# Swapping side chains on a minibinder against a PBP-family protein

The target was a phospholipid-binding protein of the PBP family from the Terrabacteria group, possibly just one domain of the full protein.

Target sequence: MSCSHPNNTKIQSSDRQQSRQEIKSMKLESTAFNGNALIPSKYTCDGEDIPPPLAWNEVPKNTQSIALIVDDPDAPGGTFVHWVVYDLPATVSQLPEQITSPDLKGVQGQNDFGKLGYGGPCPPSGTHRYFFKLYALDKKLGLRTGATKTQVLTAMKGHVLAKAELIGQYKH

The starting design was an 84-residue minibinder: MDVEIDPSLSPPAAGDGGRPTLTVSVRAPRRRIRRLYQYLGNDRRAVVLSQSERRGEDGRPIADVTFRSTDPARLLAAVAEAFQ

Predicted starting complex, target first:
């Protein structure tokens, strides 16, 4: 006796959740470098190797968490991940330079140097672009410390309310 | 600065895959080790077994890293590119 309970409300709810939602833009900037400009060596393997200062605004009101992914698509082995942060509170609108745990109010993931947190630009040759990508999400991801970029991207699929991007460059 | 590279090829073990593995231990300036990581990229067949750093005589960090890979040719190529 399995049946047909003619409760179609469940189906309608699912359909409404699949409606297309436009992803909005945020503004992401750094006081240390302008978009498409060189990142100061202080934030790279040639200097103190600390995170640069970041600030953002225009975060949607229904944001429940913020994620940050920094990566380099120009690396010879494919896109190389320098920083993964997730579950930042929606009330956070800036990160000071050298931010790390416990002052960082989010969770740090694993970068492609095999370490938690930030690893600065260190291109093997030439000038590489470094993409600072910010995401406003309609939920907290709840992943453990050490999640990879792939795990974060998978967890946030369908939950992105807004994006921002800041691009810096670096060469030795 | 001294760069030391010590490869060691292990024969296939009974069990997981039966493939030979290459273990490479590298001592080099941290900057050159970071170069190696970027040539390896997201190669999931290369696993970092250990890594440590110490300060060299000039105050700059020197890293010791040991990698293991089930794709010896790819690991050796990345090492060659990073330390040419």
């Amino acid at each position: 006796m399995s049946c047909s309970h003619p409760n179609n409300t469940k189906i309608q709810s699912s359909d409404r959740q699949q409606s297309r939602q436009e992803i909005k833009s945020m503004k992401l900037e750094s006081t240390a470098f302008n978009g498409n400009a060189l990142i100061p060596s202080k934030y790279t393997c040639d200097g103190e190797d600390i995170p640069p200062p970041l600030a953002w605004n225009e975060v949607p009101k229904n944001t429940q968490s913020i994620a940050l992914i920094v990566d380099d698509p120009d690396a010879p082995g494919g896109t190389f991940v320098h920083w993964v942060v997730y579950d930042l509170p929606a009330t956070v609108s800036q990160l000071p330079e050298q931010i790390t745990s416990p002052d960082l109010k989010g969770v740090q993931g694993q970068n492609d140097f095999g370490k938690l947190g930030y690893g600065g630009p260190c291109p093997p040759s030439g000038t590489h672009r470094y993409f600072f990508k910010l995401y406003a999400l309609d939920k907290k991801l709840g992943l453990r410390t050490g999640a990879t970029k792939t795990q974060v991207l998978t967890a946030m699929k369908g939950h992105v309310l807004a994006k921002a991007e800041l691009i810096g460059q670096y060469k030795h | 600065m001294d760069v030391e590279i010590d490869p060691s090829l292990s024969p296939p073990a009974a069990g997981d895959g039966g493939r030979p593995t290459l273990t490479v231990s590298v001592r080099a300036p941290r900057r050159r080790i970071r170069r190696l990581y970027q040539y390896l990229g997201n190669d999931r067949r290369a696993v970092v077994l250990s890594q440590s750093e110490r300060r060299g005589e000039d105050g700059r960090p020197i890293a010791d890293v040991t990698f293991r890979s089930t794709d010896p040719a790819r690991l050796l190529a990345a090492v060659a590119e990073a330390f040419q």

The site on the target consisted mostly of loops. It offered acidic side chains at Asp46, Asp49 and Asp112, a positive charge at Lys115, and nonpolar surface at Pro76, Phe80, Phe113, Cys122 and Pro124. The binder faced it with its first helix and third strand.

All structures and binding outcomes here were predicted by computer, and none was measured. Each trial made swaps in the binder and was compared with the baseline, the best design up to that point.

## Trial 1: Glu53Met

Glu53Met, in the third strand, was predicted to destabilize the complex severely. Glu53 had formed a salt bridge with the target's Lys115, and with methionine there the binder could not be placed reliably. Methionine has similar reach but no charge, suggesting that this spot needed the acid. The swap was dropped.

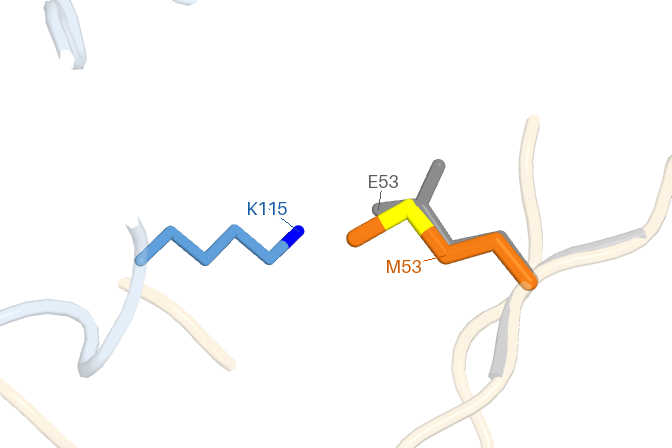
Glu53Met laid onto the earlier design's pose near the target's Lys115, with the old side chain gray, the new one orange and target residues blue. The close-ups each come from a single predicted structure, whose polar contacts are dashed; the text goes by what most predictions agree on, which may be fewer bonds.

## Trial 2: Gln51Glu

Gln51Glu, on the same strand, was predicted to stabilize the complex. Gln51 had only rested against the target's Lys115, whereas glutamate kept that contact and added a salt bridge. The two side chains are nearly the same shape, so the charge was the likely benefit. Contact with the target's Cys45 also passed from the binder's Arg34 to its Arg31. This variant became the baseline.

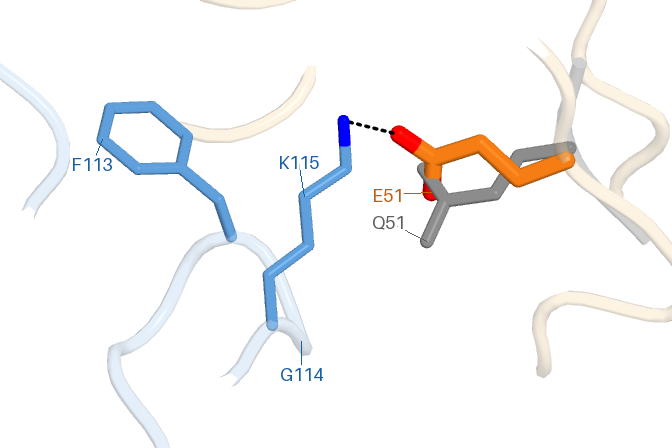
Gln51Glu beside the target's Phe113, Gly114 and Lys115.

## Trial 3: Arg35Glu and Val79Ile

Together, Arg35Glu in the first helix and Val79Ile in the second stabilized the predicted complex. Glu35 still lay against the target's Pro124 but lacked the arginine's hydrogen bond to that proline's backbone. Position 79 made no lasting target contact before or after. Nearby, the binder's Arg34 gained a hydrogen bond to the target's Gly120 backbone, while Arg31 drew away from the target's Cys45 and Cys122. These mixed changes did not clearly explain the gain, and both swaps were carried forward.

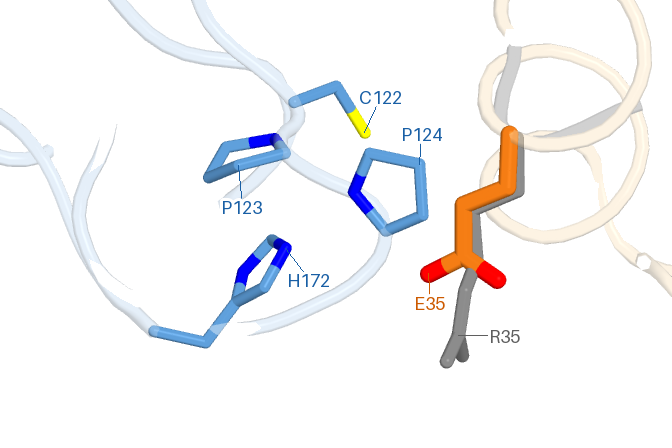
Arg35Glu with the target's Cys122, Pro123, Pro124 and His172.

## Trial 4: Tyr39Leu and Glu51Gln

Pairing Tyr39Leu in the first helix with the reversal Glu51Gln was predicted to destabilize the complex sharply. Tyr39 had lain against the target's Pro76 and Pro124, and Glu51 had paired with its Lys115. No dependable binding arrangement remained. Aromatic rings stack well on proline, so leucine may have been a poor substitute, compounding the loss of charge. Neither swap was kept.

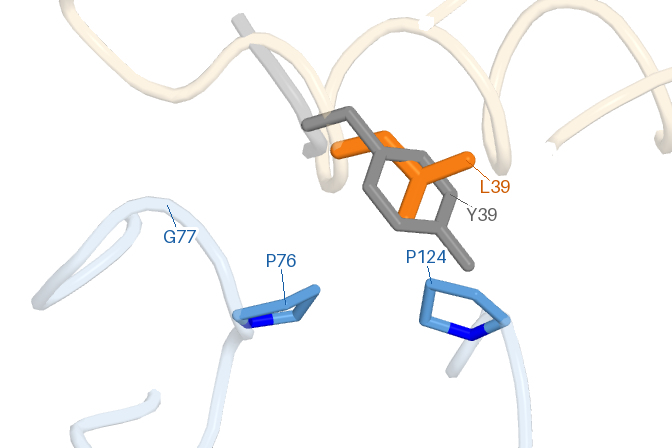
Tyr39Leu near the target's Pro76, Gly77 and Pro124.

## Trial 5: Arg31Met, Tyr37Trp and Glu51Arg

Arg31Met, Tyr37Trp and Glu51Arg brought a large predicted destabilization. In the first helix, Arg31 had formed a salt bridge with the target's Asp46 and a hydrogen bond with its His172, while Tyr37 had touched its Phe80 and Phe113. The variant's position on the target was uncertain. Methionine could not replace the salt bridge, tryptophan may have been too bulky, and Arg51 would have faced a like charge in the target's Lys115. The baseline stood.

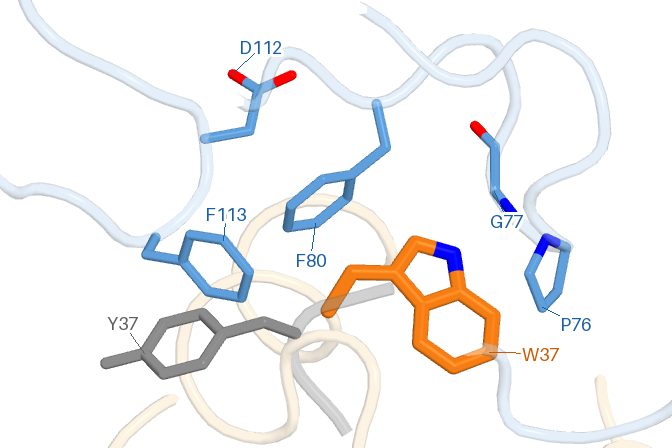
Tyr37Trp among the target's Pro76, Phe80, Asp112 and Phe113.

## Trial 6: Arg31Leu and Arg34Met

With Arg31Leu and Arg34Met, a helical turn apart, the complex was predicted to be much less stable. Arg34 had formed a salt bridge with the target's Asp49, bonded to its Gly120 backbone and lain against its Phe113 and Cys122. Removing both arginines left no convincing docked structure, probably because nonpolar replacements could not pair with the target's Asp46 and Asp49. Both swaps were discarded.

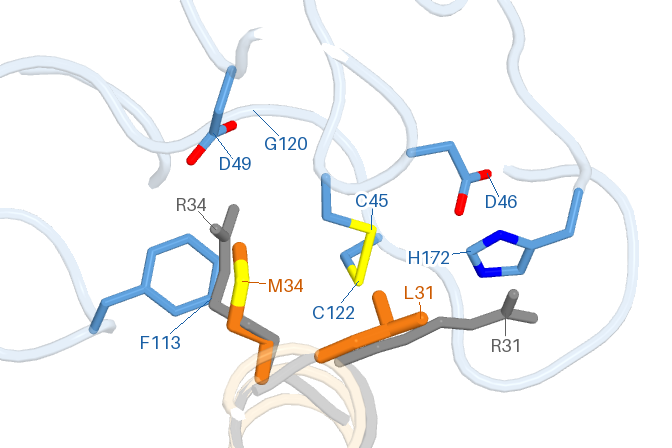
Arg31Leu and Arg34Met with the target's Asp46, Asp49, Phe113, Cys122 and His172.

## Trial 7: Gln38Asn, Tyr39Ile and Glu51Arg

The combination of Gln38Asn, Tyr39Ile and Glu51Arg was predicted to destabilize the complex greatly. Gln38, in the first helix, had nestled against the target's Phe80 and Pro124 and made hydrogen bonds to the backbone of its Gly77 and Cys122. Asparagine may have been too short to reach Cys122, but the binder also lost its ring at 39 and reversed its charge at 51. With no trustworthy placement, the causes could not be separated, and the baseline stayed.

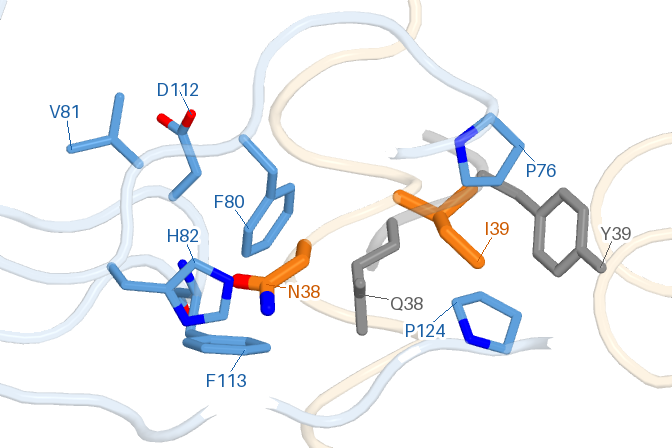
Gln38Asn and Tyr39Ile laid onto the earlier design's pose near the target's Pro76, Phe80, Phe113 and Pro124.

## Trial 8: Arg31Asn, Arg34Asp and Tyr39Leu

Arg31Asn, Arg34Asp and Tyr39Leu, all in the first helix, heavily destabilized the modelled complex. Both arginine salt bridges and the tyrosine's ring were removed, and the binder found no well-defined seat. Asp34 would also have set a negative charge near the target's Asp49, a plausible source of repulsion. None was retained.

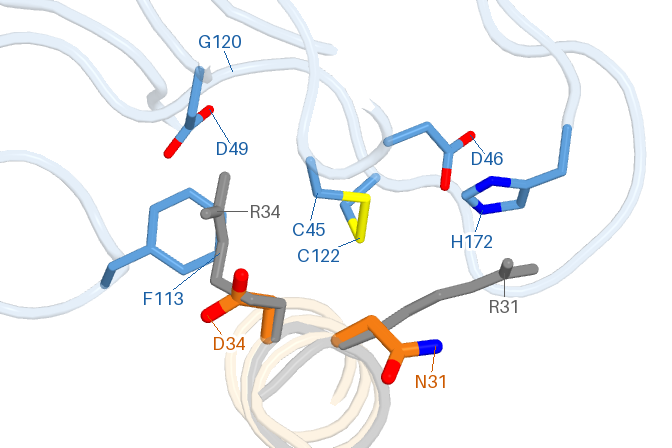
Arg31Asn and Arg34Asp laid onto the earlier design's pose near the target's Asp46, Asp49 and His172.

## Trial 9: Arg34Phe, Tyr37Asn and Gln38Phe

For Arg34Phe, Tyr37Asn and Gln38Phe, the prediction was a steep loss of stability. Phenylalanine could supply neither Arg34's charge nor Gln38's side-chain hydrogen bond, and asparagine offered little surface to the target's Phe80 and Phe113. Any of these might explain why the binder's placement became unreliable. The baseline was unchanged.

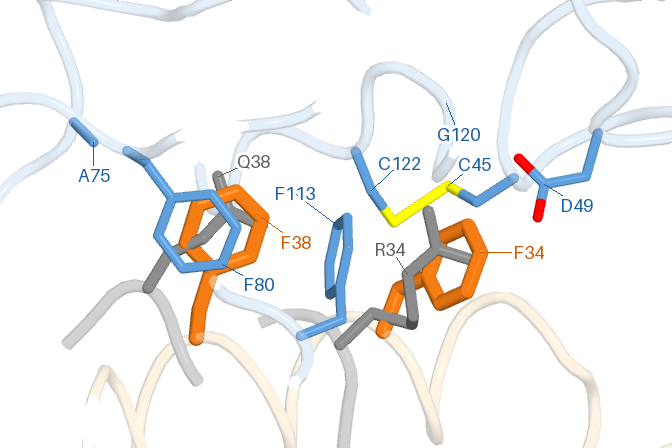
Arg34Phe and Gln38Phe with the target's Asp49, Phe80, Phe113 and Cys122.

## Trial 10: Arg34Ala and Gly56Arg

Arg34Ala, with Gly56Arg in the third strand, was predicted to destabilize the complex. Ala34 still touched the target's Phe113 and Cys122 but lost the links to its Asp49 and Gly120. Position 56 stayed clear of the target. The missing polar contacts were the likelier cause, although an effect of replacing the glycine could not be excluded. The pair was set aside.

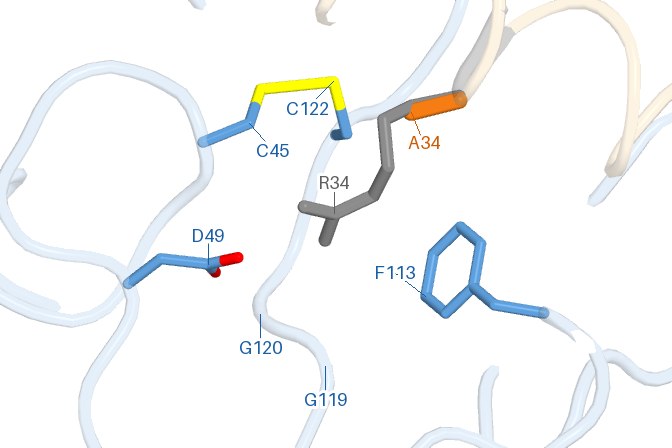
Arg34Ala facing the target's Asp49, Phe113, Gly120 and Cys122.

## Trial 11: Arg31Thr, Glu35Met and Gln38Phe

Arg31Thr, Glu35Met and Gln38Phe were predicted to destabilize the complex substantially. Thr31 touched only the target's Cys45, giving up Asp46 and His172. Met35 reached the target's His172 as well as Pro124. Phe38 spread across the target's Ala75, Pro76, Phe80 and Pro124 but lost the hydrogen bonds to Gly77 and Cys122. The extra nonpolar contact apparently could not make up for the polar losses, and the swaps were dropped.

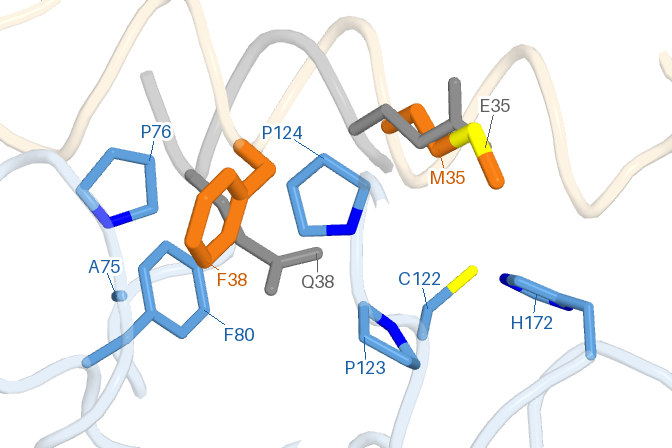
Glu35Met and Gln38Phe with the target's Ala75, Pro76, Phe80, Pro124 and His172.

## Trial 12: Gly17Ala

Gly17Ala left the predicted stability essentially unchanged. This binder loop position had no persistent contact with the target as either residue, which fitted the result. The baseline kept its glycine.

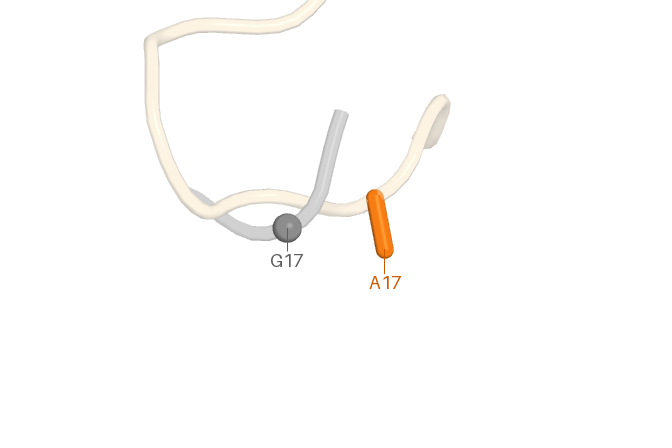
Gly17Ala, with no target residue close enough to be drawn.

## Trial 13: Arg34Tyr, Gln38Leu and Glu51Asp

Introducing Arg34Tyr, Gln38Leu and Glu51Asp was predicted to leave the complex far less stable. Tyr34 kept the nonpolar contacts and hydrogen-bonded to the target's Lys115, but lost its Asp49 and Gly120. Leu38 sat against the target's Ala75, Phe80, Phe113 and Pro124, keeping the main-chain bond to Gly77 but not the bond to Cys122. Asp51 no longer engaged the target's Lys115, suggesting that the acid needed glutamate's length. None was adopted.

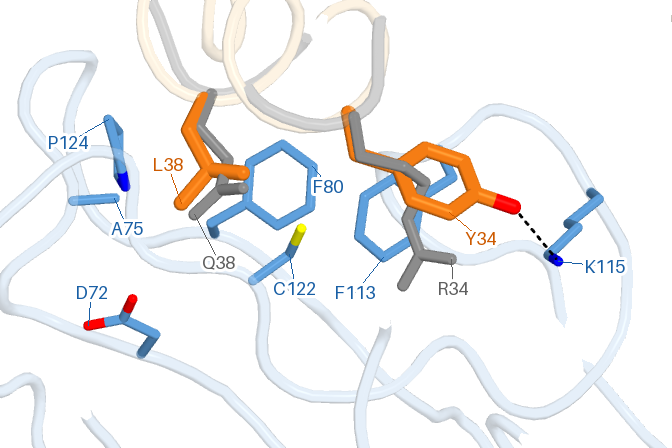
Arg34Tyr and Gln38Leu with the target's Ala75, Phe80, Phe113, Lys115, Cys122 and Pro124.

## Trial 14: Arg34Ile, Tyr37Arg and Gln38Leu

A strong destabilization was predicted when Arg34Ile, Tyr37Arg and Gln38Leu were combined. The swaps removed the partner of the target's Asp49, put a charge where a ring had met its phenylalanines, and took away the amide at 38. No credible docking emerged to show which mattered most, and the baseline remained.

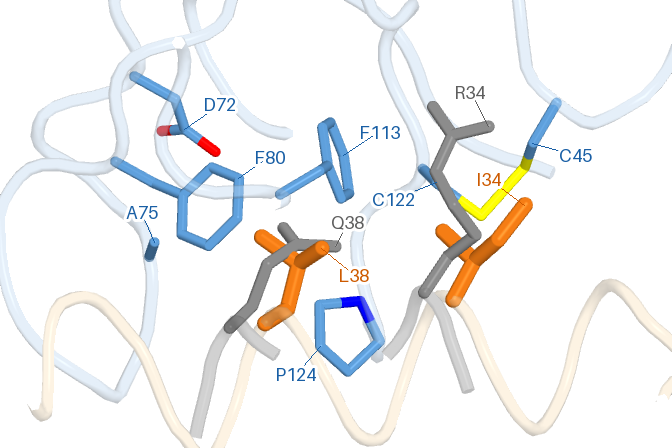
Arg34Ile and Gln38Leu near the target's Cys45, Phe80, Phe113, Cys122 and Pro124.

## Trial 15: Gly17Ala, Glu35Ile and Gly41Gln

Gly17Ala, Glu35Ile and Gly41Gln were predicted to stabilize the complex. Gly41, in the first helix, had only grazed the target's Gly77 and Phe80. Glutamine lay against Phe80 and made hydrogen bonds to the target's Asp112 and Thr79 backbone. Ile35 kept the contact with the target's Pro124, a suitable surface for a nonpolar side chain, and Ala17 remained out of contact.

Elsewhere, Arg31 regained the target's Cys45 and Cys122 but lost its hydrogen bond to His172. Arg34 lost the target's Gly120 and came close to the like charge of Lys115, and Tyr37 left the target's Phe80. Gln41 was the most plausible source of the gain, though it was never tested alone. All three swaps were kept.

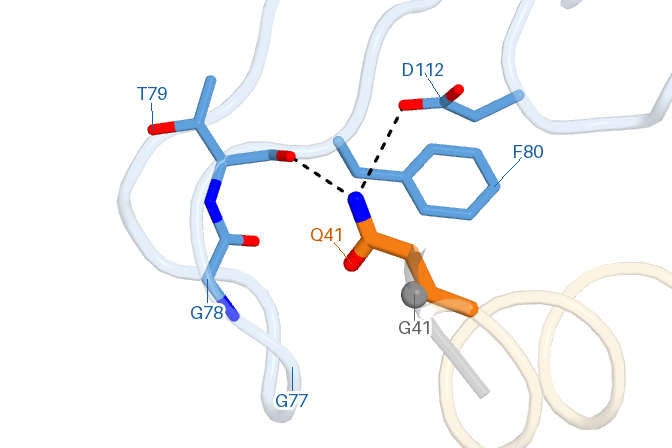
Gly41Gln with the target's Gly77, Thr79, Phe80 and Asp112.

## The resulting design

The best design came from trial 15: MDVEIDPSLSPPAAGDAGRPTLTVSVRAPRRRIRILYQYLQNDRRAVVLSESERRGEDGRPIADVTFRSTDPARLLAAIAEAFQ

Relative to the start, it carried Gly17Ala, Arg35Ile, Gly41Gln, Gln51Glu and Val79Ile. Its complex was predicted to be far more stable, with a confidently modelled interface. The binder's Arg30 and Asn42 also made hydrogen bonds, to the backbone of the target's Gly47 and Gly77 respectively.

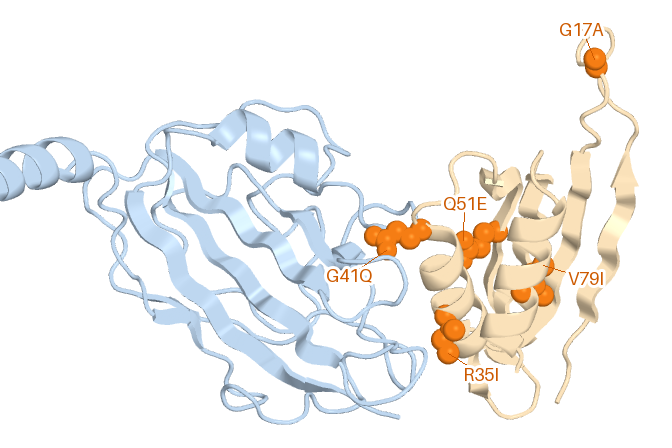
The whole final complex, with the target pale blue, the binder pale orange and the side chains that differ from the start as orange spheres.

## What this target wants

The predictions favored glutamate at binder position 51, long enough to pair with the target's Lys115. They also favored Glu53 over methionine, although its salt bridge was not among the final contacts.

On the first helix, they favored Arg34 for the target's Asp49, and Arg31, which initially paired with the target's Asp46 and ended against Cys45, Cys122 and His172. Tyrosines at 37 and 39 suited the target's Phe113 and prolines, respectively. Glutamines at 38 and 41 combined contact with the target's Phe80 with hydrogen bonds to its loops. Position 35 was more tolerant, with arginine, glutamate and isoleucine all touching the target's Pro124. These helix preferences were inferred from combined swaps.

The predictions argued against removing, shortening or reversing the acids facing Lys115, losing the tyrosine rings, or trading the helix's salt bridges and hydrogen bonds for nonpolar contact alone.